Designing an antibody Fv against a Pantoea DUF4222 protein

The binder covers a surface of strands, loops and a short helical stretch on a DUF4222 domain-containing protein from Pantoea. This surface is rich in arginines, with aromatic side chains among them.

Target sequence: MITVTECQFLDNGERRIYTLTDSSTVVECPRFPGRTRFRFYDSRNRAIYDRSSCTAMKKGVEQFKKMRGIRS

Starting Fv: VH: QVQLQESGPGLVKPSETLSLTCTVSGGSISGYFWSWIRQPPGKGLEWIGYINTRGVIDYNPSLKSRVTISVDTAKNQFSLNLNSVTAADTAVYYCARSSGLFGSLEGLLGSIDVWGQGTPVTVSS VL: DIVMTQSPLSLPVTPGEPASMSCRSSQSLEDYGVGPELDWYLQKPGQSPQLLIYLIAFRASGVSDRFSGSGSGTNFTLKISRVEAEDVGVYYCMQHFLNLITFGPGTKVDIK

Here is the predicted structure of the unmutated complex.
Amino acid sequence: MITVTECQFLDNGERRIYTLTDSSTVVECPRFPGRTRFRFYDSRNRAIYDRSSCTAMKKGVEQFKKMRGIRS
Amino acid sequence: QVQLQESGPGLVKPSETLSLTCTVSGGSISGYFWSWIRQPPGKGLEWIGYINTRGVIDYNPSLKSRVTISVDTAKNQFSLNLNSVTAADTAVYYCARSSGLFGSLEGLLGSIDVWGQGTPVTVSS
Amino acid sequence: DIVMTQSPLSLPVTPGEPASMSCRSSQSLEDYGVGPELDWYLQKPGQSPQLLIYLIAFRASGVSDRFSGSGSGTNFTLKISRVEAEDVGVYYCMQHFLNLITFGPGTKVDIK
């Protein structure tokens, strides 16, 4: 199961950086609506566009946000 | 403050190999994406390729068969080789840093935030 | 390959007045559940390009709040609320969607 190990909030929370257990990264920009607010990067910092991988990473971030009380 | 400086010959003969080196000062080459970009006289910008220190290399599909980009972390440098040049390869060549403005320990693929001053290269007999 | 176009290619402007320019991509830059990967760069005469706007709408460090970016899908806009003489140059949009980089042809901004 892929989960968040580190979180960094930049620009007063307008850019949020999540590092996951496999060294992948999710970037969240809450100002962008819907699915356009997330970007996904692999452990070598290259962008990921595979739907299955992005869904798993997003679920990990959503679980972390719920556990920590982080709002959308 | 990170600075990038291109170096290499300004004149290359047709059919030969154009070789350029970018020296990074004021910061480490590790953890970022490093690009080569060129601009023919009076024309727009063309991305050539990028490399990082985690084994990622990608090239512009139109140049891929002739391009090699490499990195030397000990010298804090990255390099461009462009084979079999013609007059169409005459341009100013820039090296550049792609930095994820996202604050990770290593740069993600992202925007080009630092540019070298550019080095003109002419392909001529 | 994603093709980028810009309009207009030449934009004469009057100091103190607003200016607007557009960039279009041949396919959406926000498909596949990933946010838009579109930047704007300014190349002043005789200089290297410099980052102006990243991720459609975020200003780079030190960039005047006179500059704003917007857009989605295939259509993107850069606006200058009040043009100044120092704004002269060529404005390039750049996409880095799908790990490849493509620049637009540029919009040349001149005073007058």

Numbering runs sequentially along each chain and follows no antibody scheme. However plausible they look, all structures and outcomes here are computed, not measured. Each mutant is made from, and compared with, the baseline, meaning the best design so far.

1. The binder bearing heavy-chain I112→G is predicted to engage the target far more tightly than the starting design does. Neither residue at this CDR-H3 position makes steady target contact, but nearby heavy-chain L108 leaves target Y41 and N45 for I17 and V27, and its backbone hydrogen-bonds to target R15. Heavy-chain G107 loses its bond to target N45. Glycine may let the loop settle into a better-fitting shape. This mutant becomes the baseline.

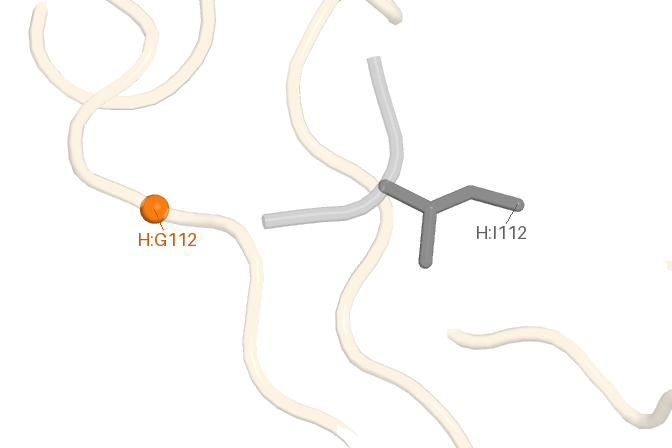
Heavy-chain I112→G, with the old binder laid onto the new pose, the old side chain gray and the new residue orange; target residues, blue in close-ups, are too distant to appear. Here and below, any dashes link polar atoms that lie close in one sampled model; the text goes by what most predictions agree on, which may be fewer bonds.

2. For light-chain F97→L, the prediction is no real change from the baseline. Leucine rests against target Y49 as phenylalanine does, which suggests that this CDR-L3 contact does not need an aromatic ring. The mutation is not kept.

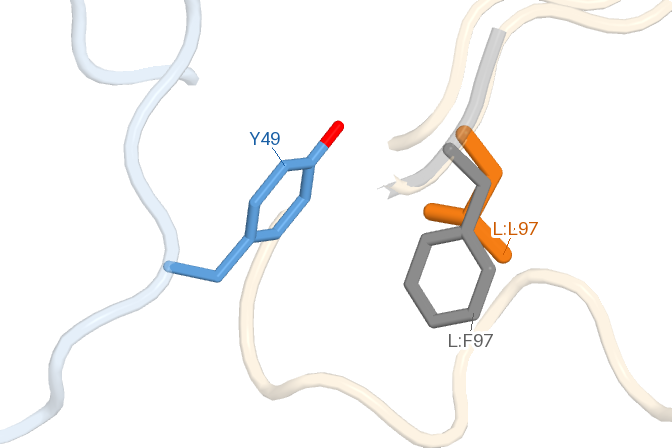
Light-chain F97→L with target Y49.

3. With heavy-chain R54→V and light-chain G33→S installed, the design is modelled as a far inferior binder. In CDR-H2, valine still lies against target R44 but cannot form arginine's hydrogen bond to the target S43 backbone. In CDR-L1, serine meets target C54, whereas glycine only grazes R35 and F40. The pose shifts, and neither mutation can be blamed alone. Both are dropped.

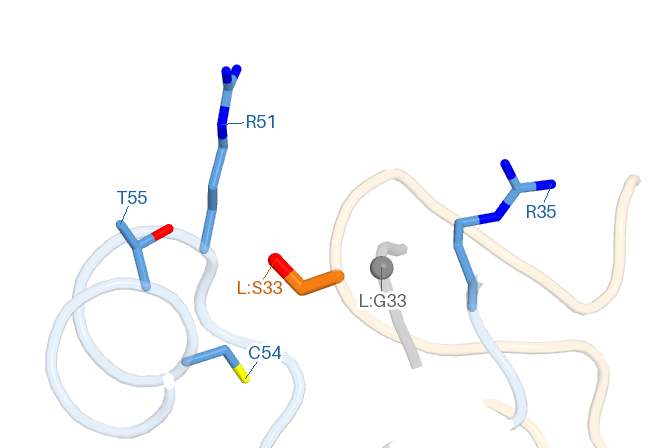
Light-chain G33→S with target R35, R51, C54 and T55.

4. With heavy-chain R54→K and L109→I, predicted binding stays about level. Lysine keeps the contact with target R44 without bonding to S43, and isoleucine loses leucine's contact with target L10. Heavy-chain L108 also lets go of target R15, I17 and V27. These contacts appear dispensable here, and the baseline stands.

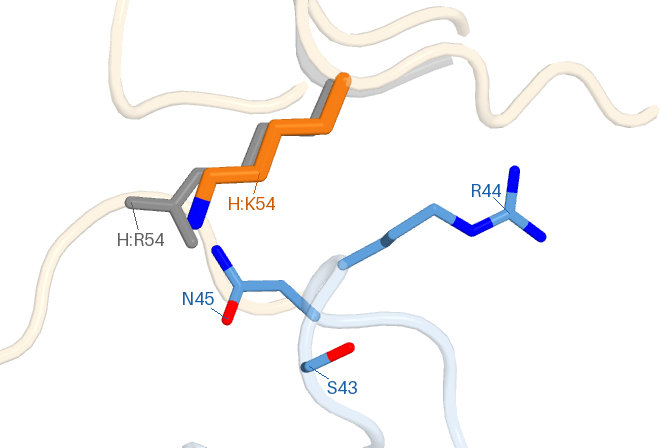
Heavy-chain R54→K with target S43, R44 and N45.

5. With heavy-chain I57→T and F102→L, the binder is expected to bind less tightly. Position 57 in CDR-H2 has no steady target contact either way. In CDR-H3, phenylalanine packs against target Y41, which leucine hardly reaches, and light-chain E37 loses its hydrogen bond to that tyrosine. Poorer packing there is a plausible cause, though the mutations are not tested separately. Neither is kept.

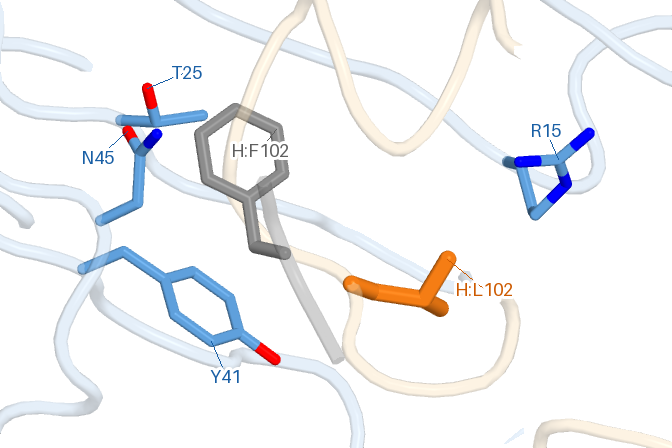
Heavy-chain F102→L with target R15, T25, Y41 and N45.

6. For light-chain G35→L, the computed call is better binding. This CDR-L1 residue keeps its backbone-to-backbone hydrogen bond with target F38, while the new side chain packs against target C29, F32, R37 and R39. Its backbone also bonds to target R39, as that of light-chain P36 stops doing so. Leucine probably fills space that glycine leaves empty, covering nonpolar groups that include the arginine stems. This mutant becomes the baseline.

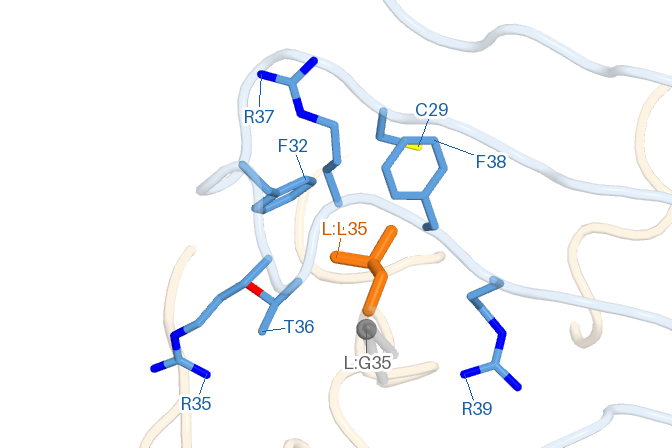
Light-chain G35→L with target C29, F32, R37, F38 and R39.

7. The binder bearing heavy-chain S104→T is predicted to engage the target about as tightly as the baseline does. Threonine's extra methyl group turns a glancing CDR-H3 contact with target N45 into packing, apparently too small a gain to matter. Serine stays.

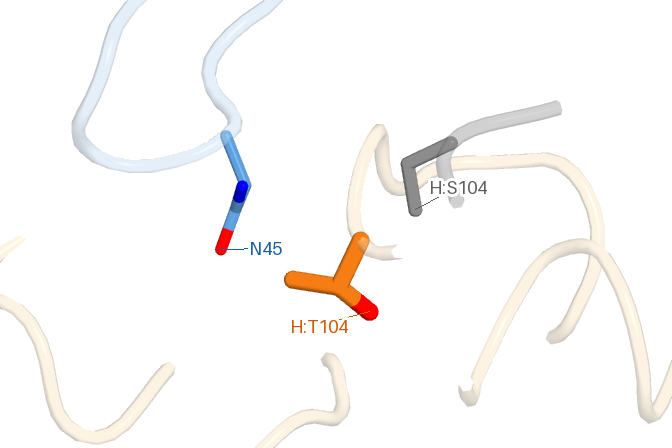
Heavy-chain S104→T with target N45, the old binder laid onto the new pose.

8. Light-chain F58→R is a large predicted regression from the baseline. The CDR-L2 phenylalanine lies against target E14, R15, C29 and R31. Arginine retains C29 and forms a salt bridge with E14 and a hydrogen bond to its backbone, but no longer packs against the target arginines. The polar bonds seem a poor trade for the ring, especially with like charges nearby. The mutation is discarded.

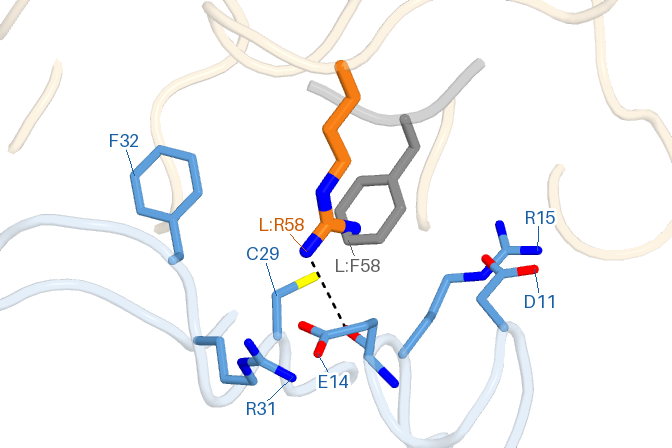
Light-chain F58→R with target D11, E14, R15, C29, R31 and F32.

9. With light-chain F97→N installed, the design is expected to be an inferior binder. Asparagine gives up packing against target Y49 and hydrogen-bonds to target R39 instead. Since leucine is tolerated here, the cost may come from shrinking to a short side chain with little hydrocarbon surface. The baseline is unchanged.

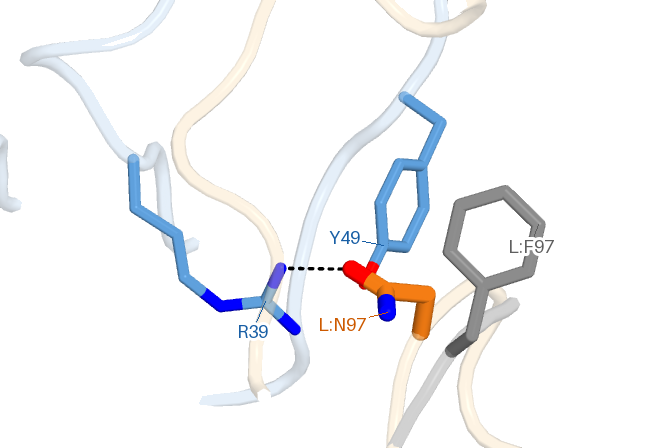
Light-chain F97→N with target R39 and Y49.

10. With light-chain L55→A and A57→G, predicted binding goes down. Both CDR-L2 residues only brush the target around F32 beforehand; afterwards A55 still does, and G57 has no steady contact. These local changes hardly explain the result. The effect may be indirect, as CDR-H3 loses packing against target I17 and L10. Neither mutation goes forward.

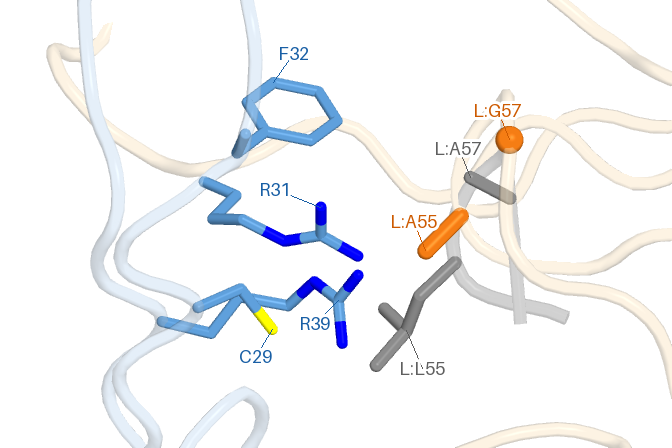
Light-chain L55→A and A57→G with target C29, R31, F32 and R39.

11. With light-chain F58→E, the binder is expected to bind far less tightly. A salt bridge with target R31 replaces the ring's broad packing, the pose shifts, and light-chain Y54 loses its hydrogen bond to target R15. Both charges fare badly here, suggesting that this patch rewards a flat, nonpolar face more than an ion pair. Phenylalanine stays.

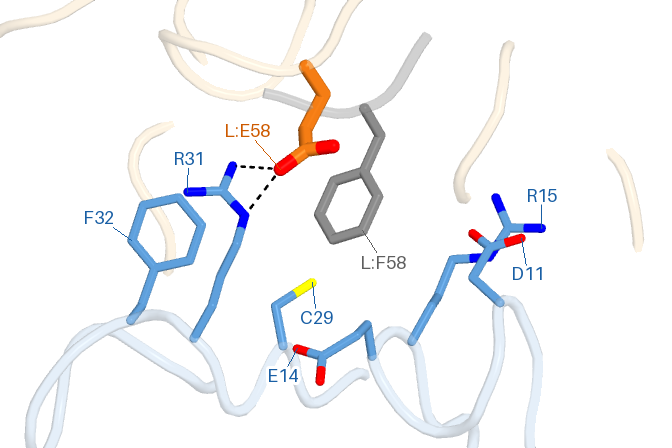
Light-chain F58→E with target D11, E14, R15, C29, R31 and F32.

12. For light-chain V34→G, the computed call is much worse binding. Valine sits against target F40 and Y49, whereas glycine makes no steady contact. Elsewhere in CDR-L1, light-chain E30 comes off target T36 and light-chain Y32 comes off target Y49. Valine probably both covers the aromatic patch and steadies the loop, and it is retained.

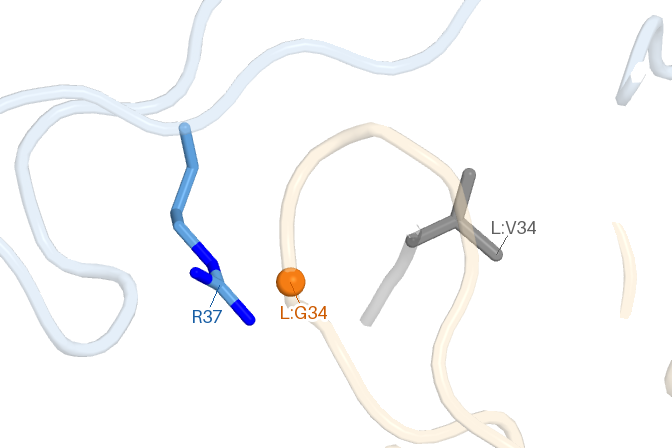
Light-chain V34→G with target R37, the old binder laid onto the new pose.

13. The binder bearing heavy-chain G103→I and L108→W is predicted to engage the target far less tightly than the baseline does. Isoleucine loses glycine's faint contact with target Y41. Tryptophan packs against target V27, R39 and Y41, where leucine covers I17 and V27. Added bulk or lost flexibility could strain CDR-H3, but the two effects cannot be separated. Both mutations are dropped.

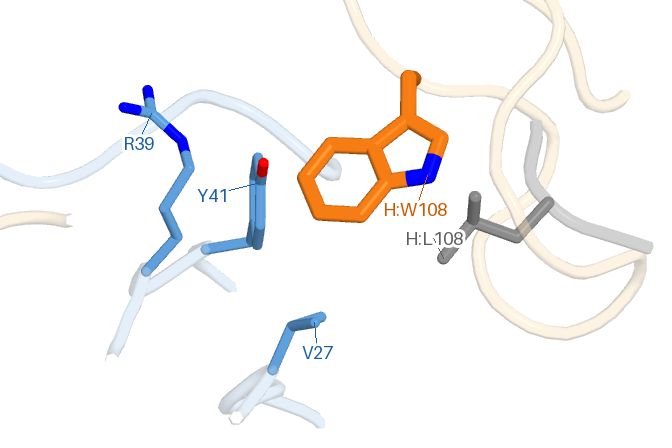
Heavy-chain L108→W with target V27, R39 and Y41, the old binder laid onto the new pose.

14. Light-chain F58→Q with N99→G is a large predicted regression. The pair removes the CDR-L2 ring and a CDR-L3 asparagine that lies against target R46 and hydrogen-bonds to the target A47 backbone. The mutant cannot be placed reliably on the target, so its contacts are unknown. Losing the ring may be enough, judging by mutants 8 and 11, which leaves the asparagine's importance open. The baseline stands.

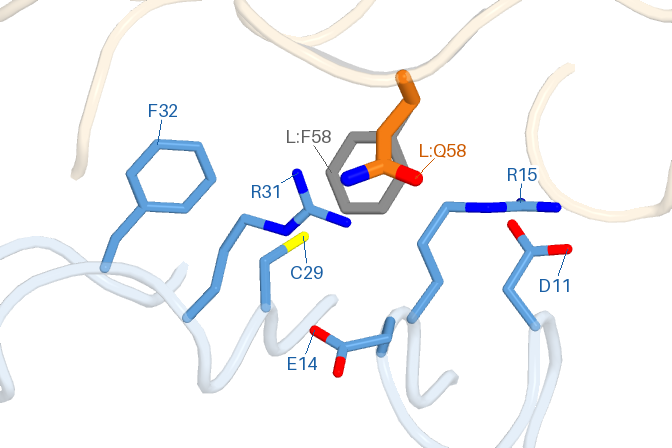
Light-chain F58→Q, laid onto the earlier design's pose, with target D11, E14, R15, C29, R31 and F32.

15. With heavy-chain N52→T installed, the design is modelled as a far inferior binder. Asparagine hydrogen-bonds to the target R44 backbone, while threonine finds no lasting contact, and heavy-chain V56 comes away from target R46. The shorter, branched side chain probably cannot reach far enough to make a bond that positions CDR-H2. Asparagine stays.

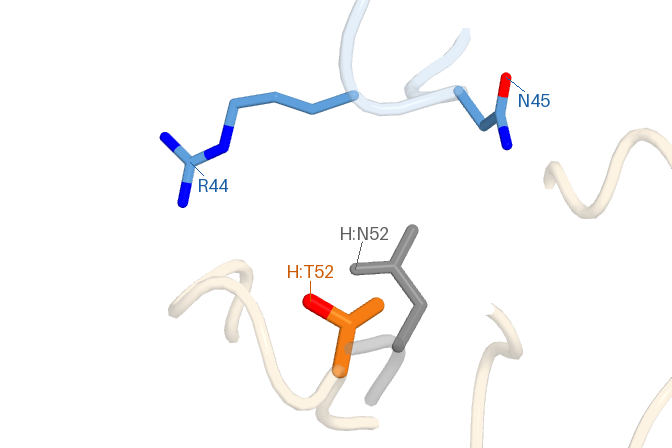
Heavy-chain N52→T with target R44 and N45.

16. With light-chain H96→T and F97→R, predicted binding goes up. In CDR-L3, histidine only skims target R39, A47 and Y49, whereas the threonine's backbone hydrogen-bonds to Y49. Arginine keeps little of phenylalanine's packing against that tyrosine. Light-chain V34 and L35 gain packing against target R39 and F38, respectively, so the neighboring loops may seat better together. Neither mutation can be credited alone, and both enter the baseline.

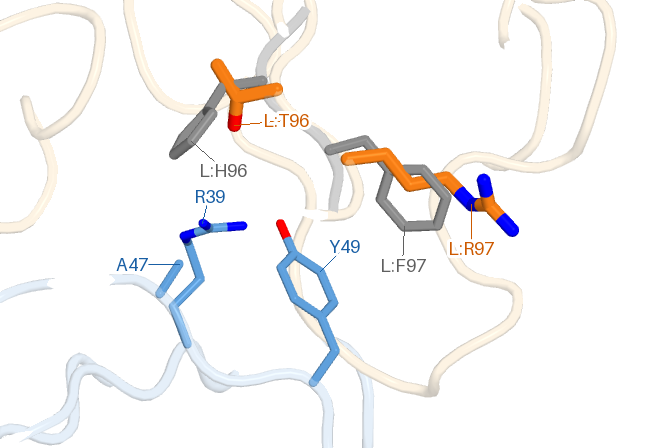
Light-chain H96→T and F97→R with target R39, A47 and Y49.

17. With light-chain A57→S, the binder is expected to bind about as tightly as before. Alanine scarcely meets target R31 and F32, while serine hydrogen-bonds to R31 through both backbone and side chain. Losses elsewhere, including the bond from the light-chain L98 backbone to target Y49, may cancel the gain. The mutation is not kept.

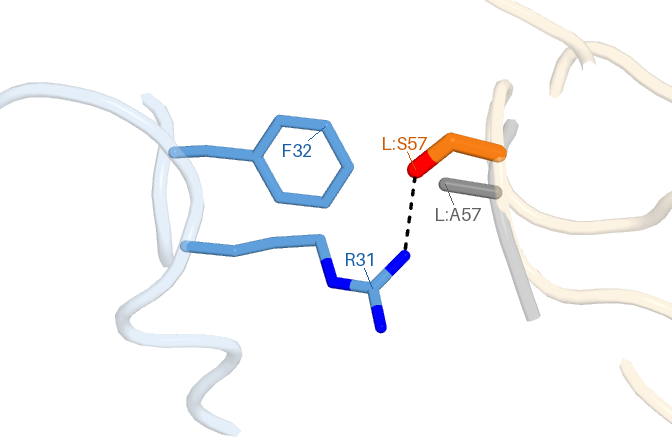
Light-chain A57→S with target R31 and F32.

18. For heavy-chain S104→R with L105→V, the computed call is no clear difference. Position 104 trades hydrogen bonds with target R15 and Y41 for packing and a backbone hydrogen bond with target Q8. Position 105 moves from target Y41 and N45 to I17. CDR-H3 seems to have several comparably good arrangements, and the baseline is unchanged.

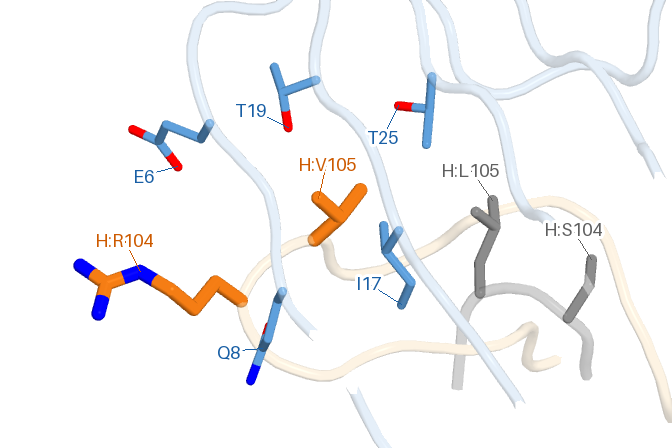
Heavy-chain S104→R and L105→V with target E6, Q8, I17, T19 and T25, the old binder laid onto the new pose.

The best design overall is mutant 16, which carries heavy-chain I112→G and light-chain G35→L, H96→T and F97→R. It is predicted to bind far better than the start, and its interface is modelled with confidence.

Final Fv: VH: QVQLQESGPGLVKPSETLSLTCTVSGGSISGYFWSWIRQPPGKGLEWIGYINTRGVIDYNPSLKSRVTISVDTAKNQFSLNLNSVTAADTAVYYCARSSGLFGSLEGLLGSGDVWGQGTPVTVSS VL: DIVMTQSPLSLPVTPGEPASMSCRSSQSLEDYGVLPELDWYLQKPGQSPQLLIYLIAFRASGVSDRFSGSGSGTNFTLKISRVEAEDVGVYYCMQTRLNLITFGPGTKVDIK

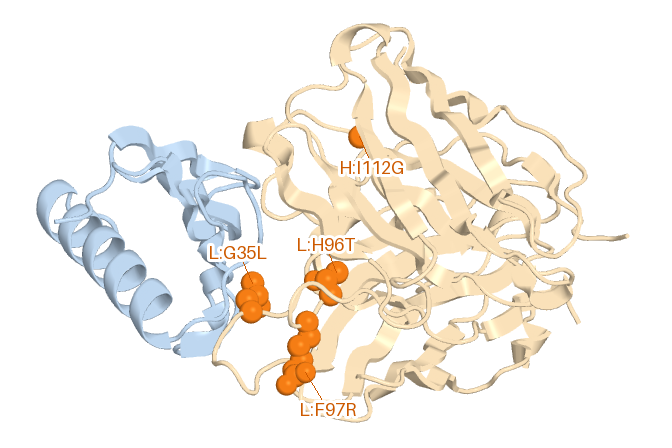
The whole final complex, with the target pale blue, the binder pale orange and side chains that differ from the start as orange spheres.

Despite the target's many charges, the predictions favor nonpolar packing from the light chain. Light-chain F58 spreads a ring across target E14, R15, C29 and R31. Light-chain V34 covers target F40 and Y49, and light-chain L35 adds an aliphatic side chain beside target C29 and F32 while its backbone pairs with target F38. Near target Y49, light-chain T96 and R97 are favored as a pair.

On the heavy chain, the predictions favor N52, whose amide bonds to the target R44 backbone, and glycine at 112, which probably acts through the shape of CDR-H3. Heavy-chain positions 104, 105 and 109 tolerate the substitutions tried.

The predictions argue against a charge at light-chain 58, glycine at light-chain 34, asparagine at light-chain 97 and threonine at heavy-chain 52. They also disfavor trimming light-chain 55 and 57 together, or enlarging heavy-chain 103 and 108 together. On this surface, a new salt bridge or hydrogen bond alone is not expected to repay the loss of a well-packed side chain.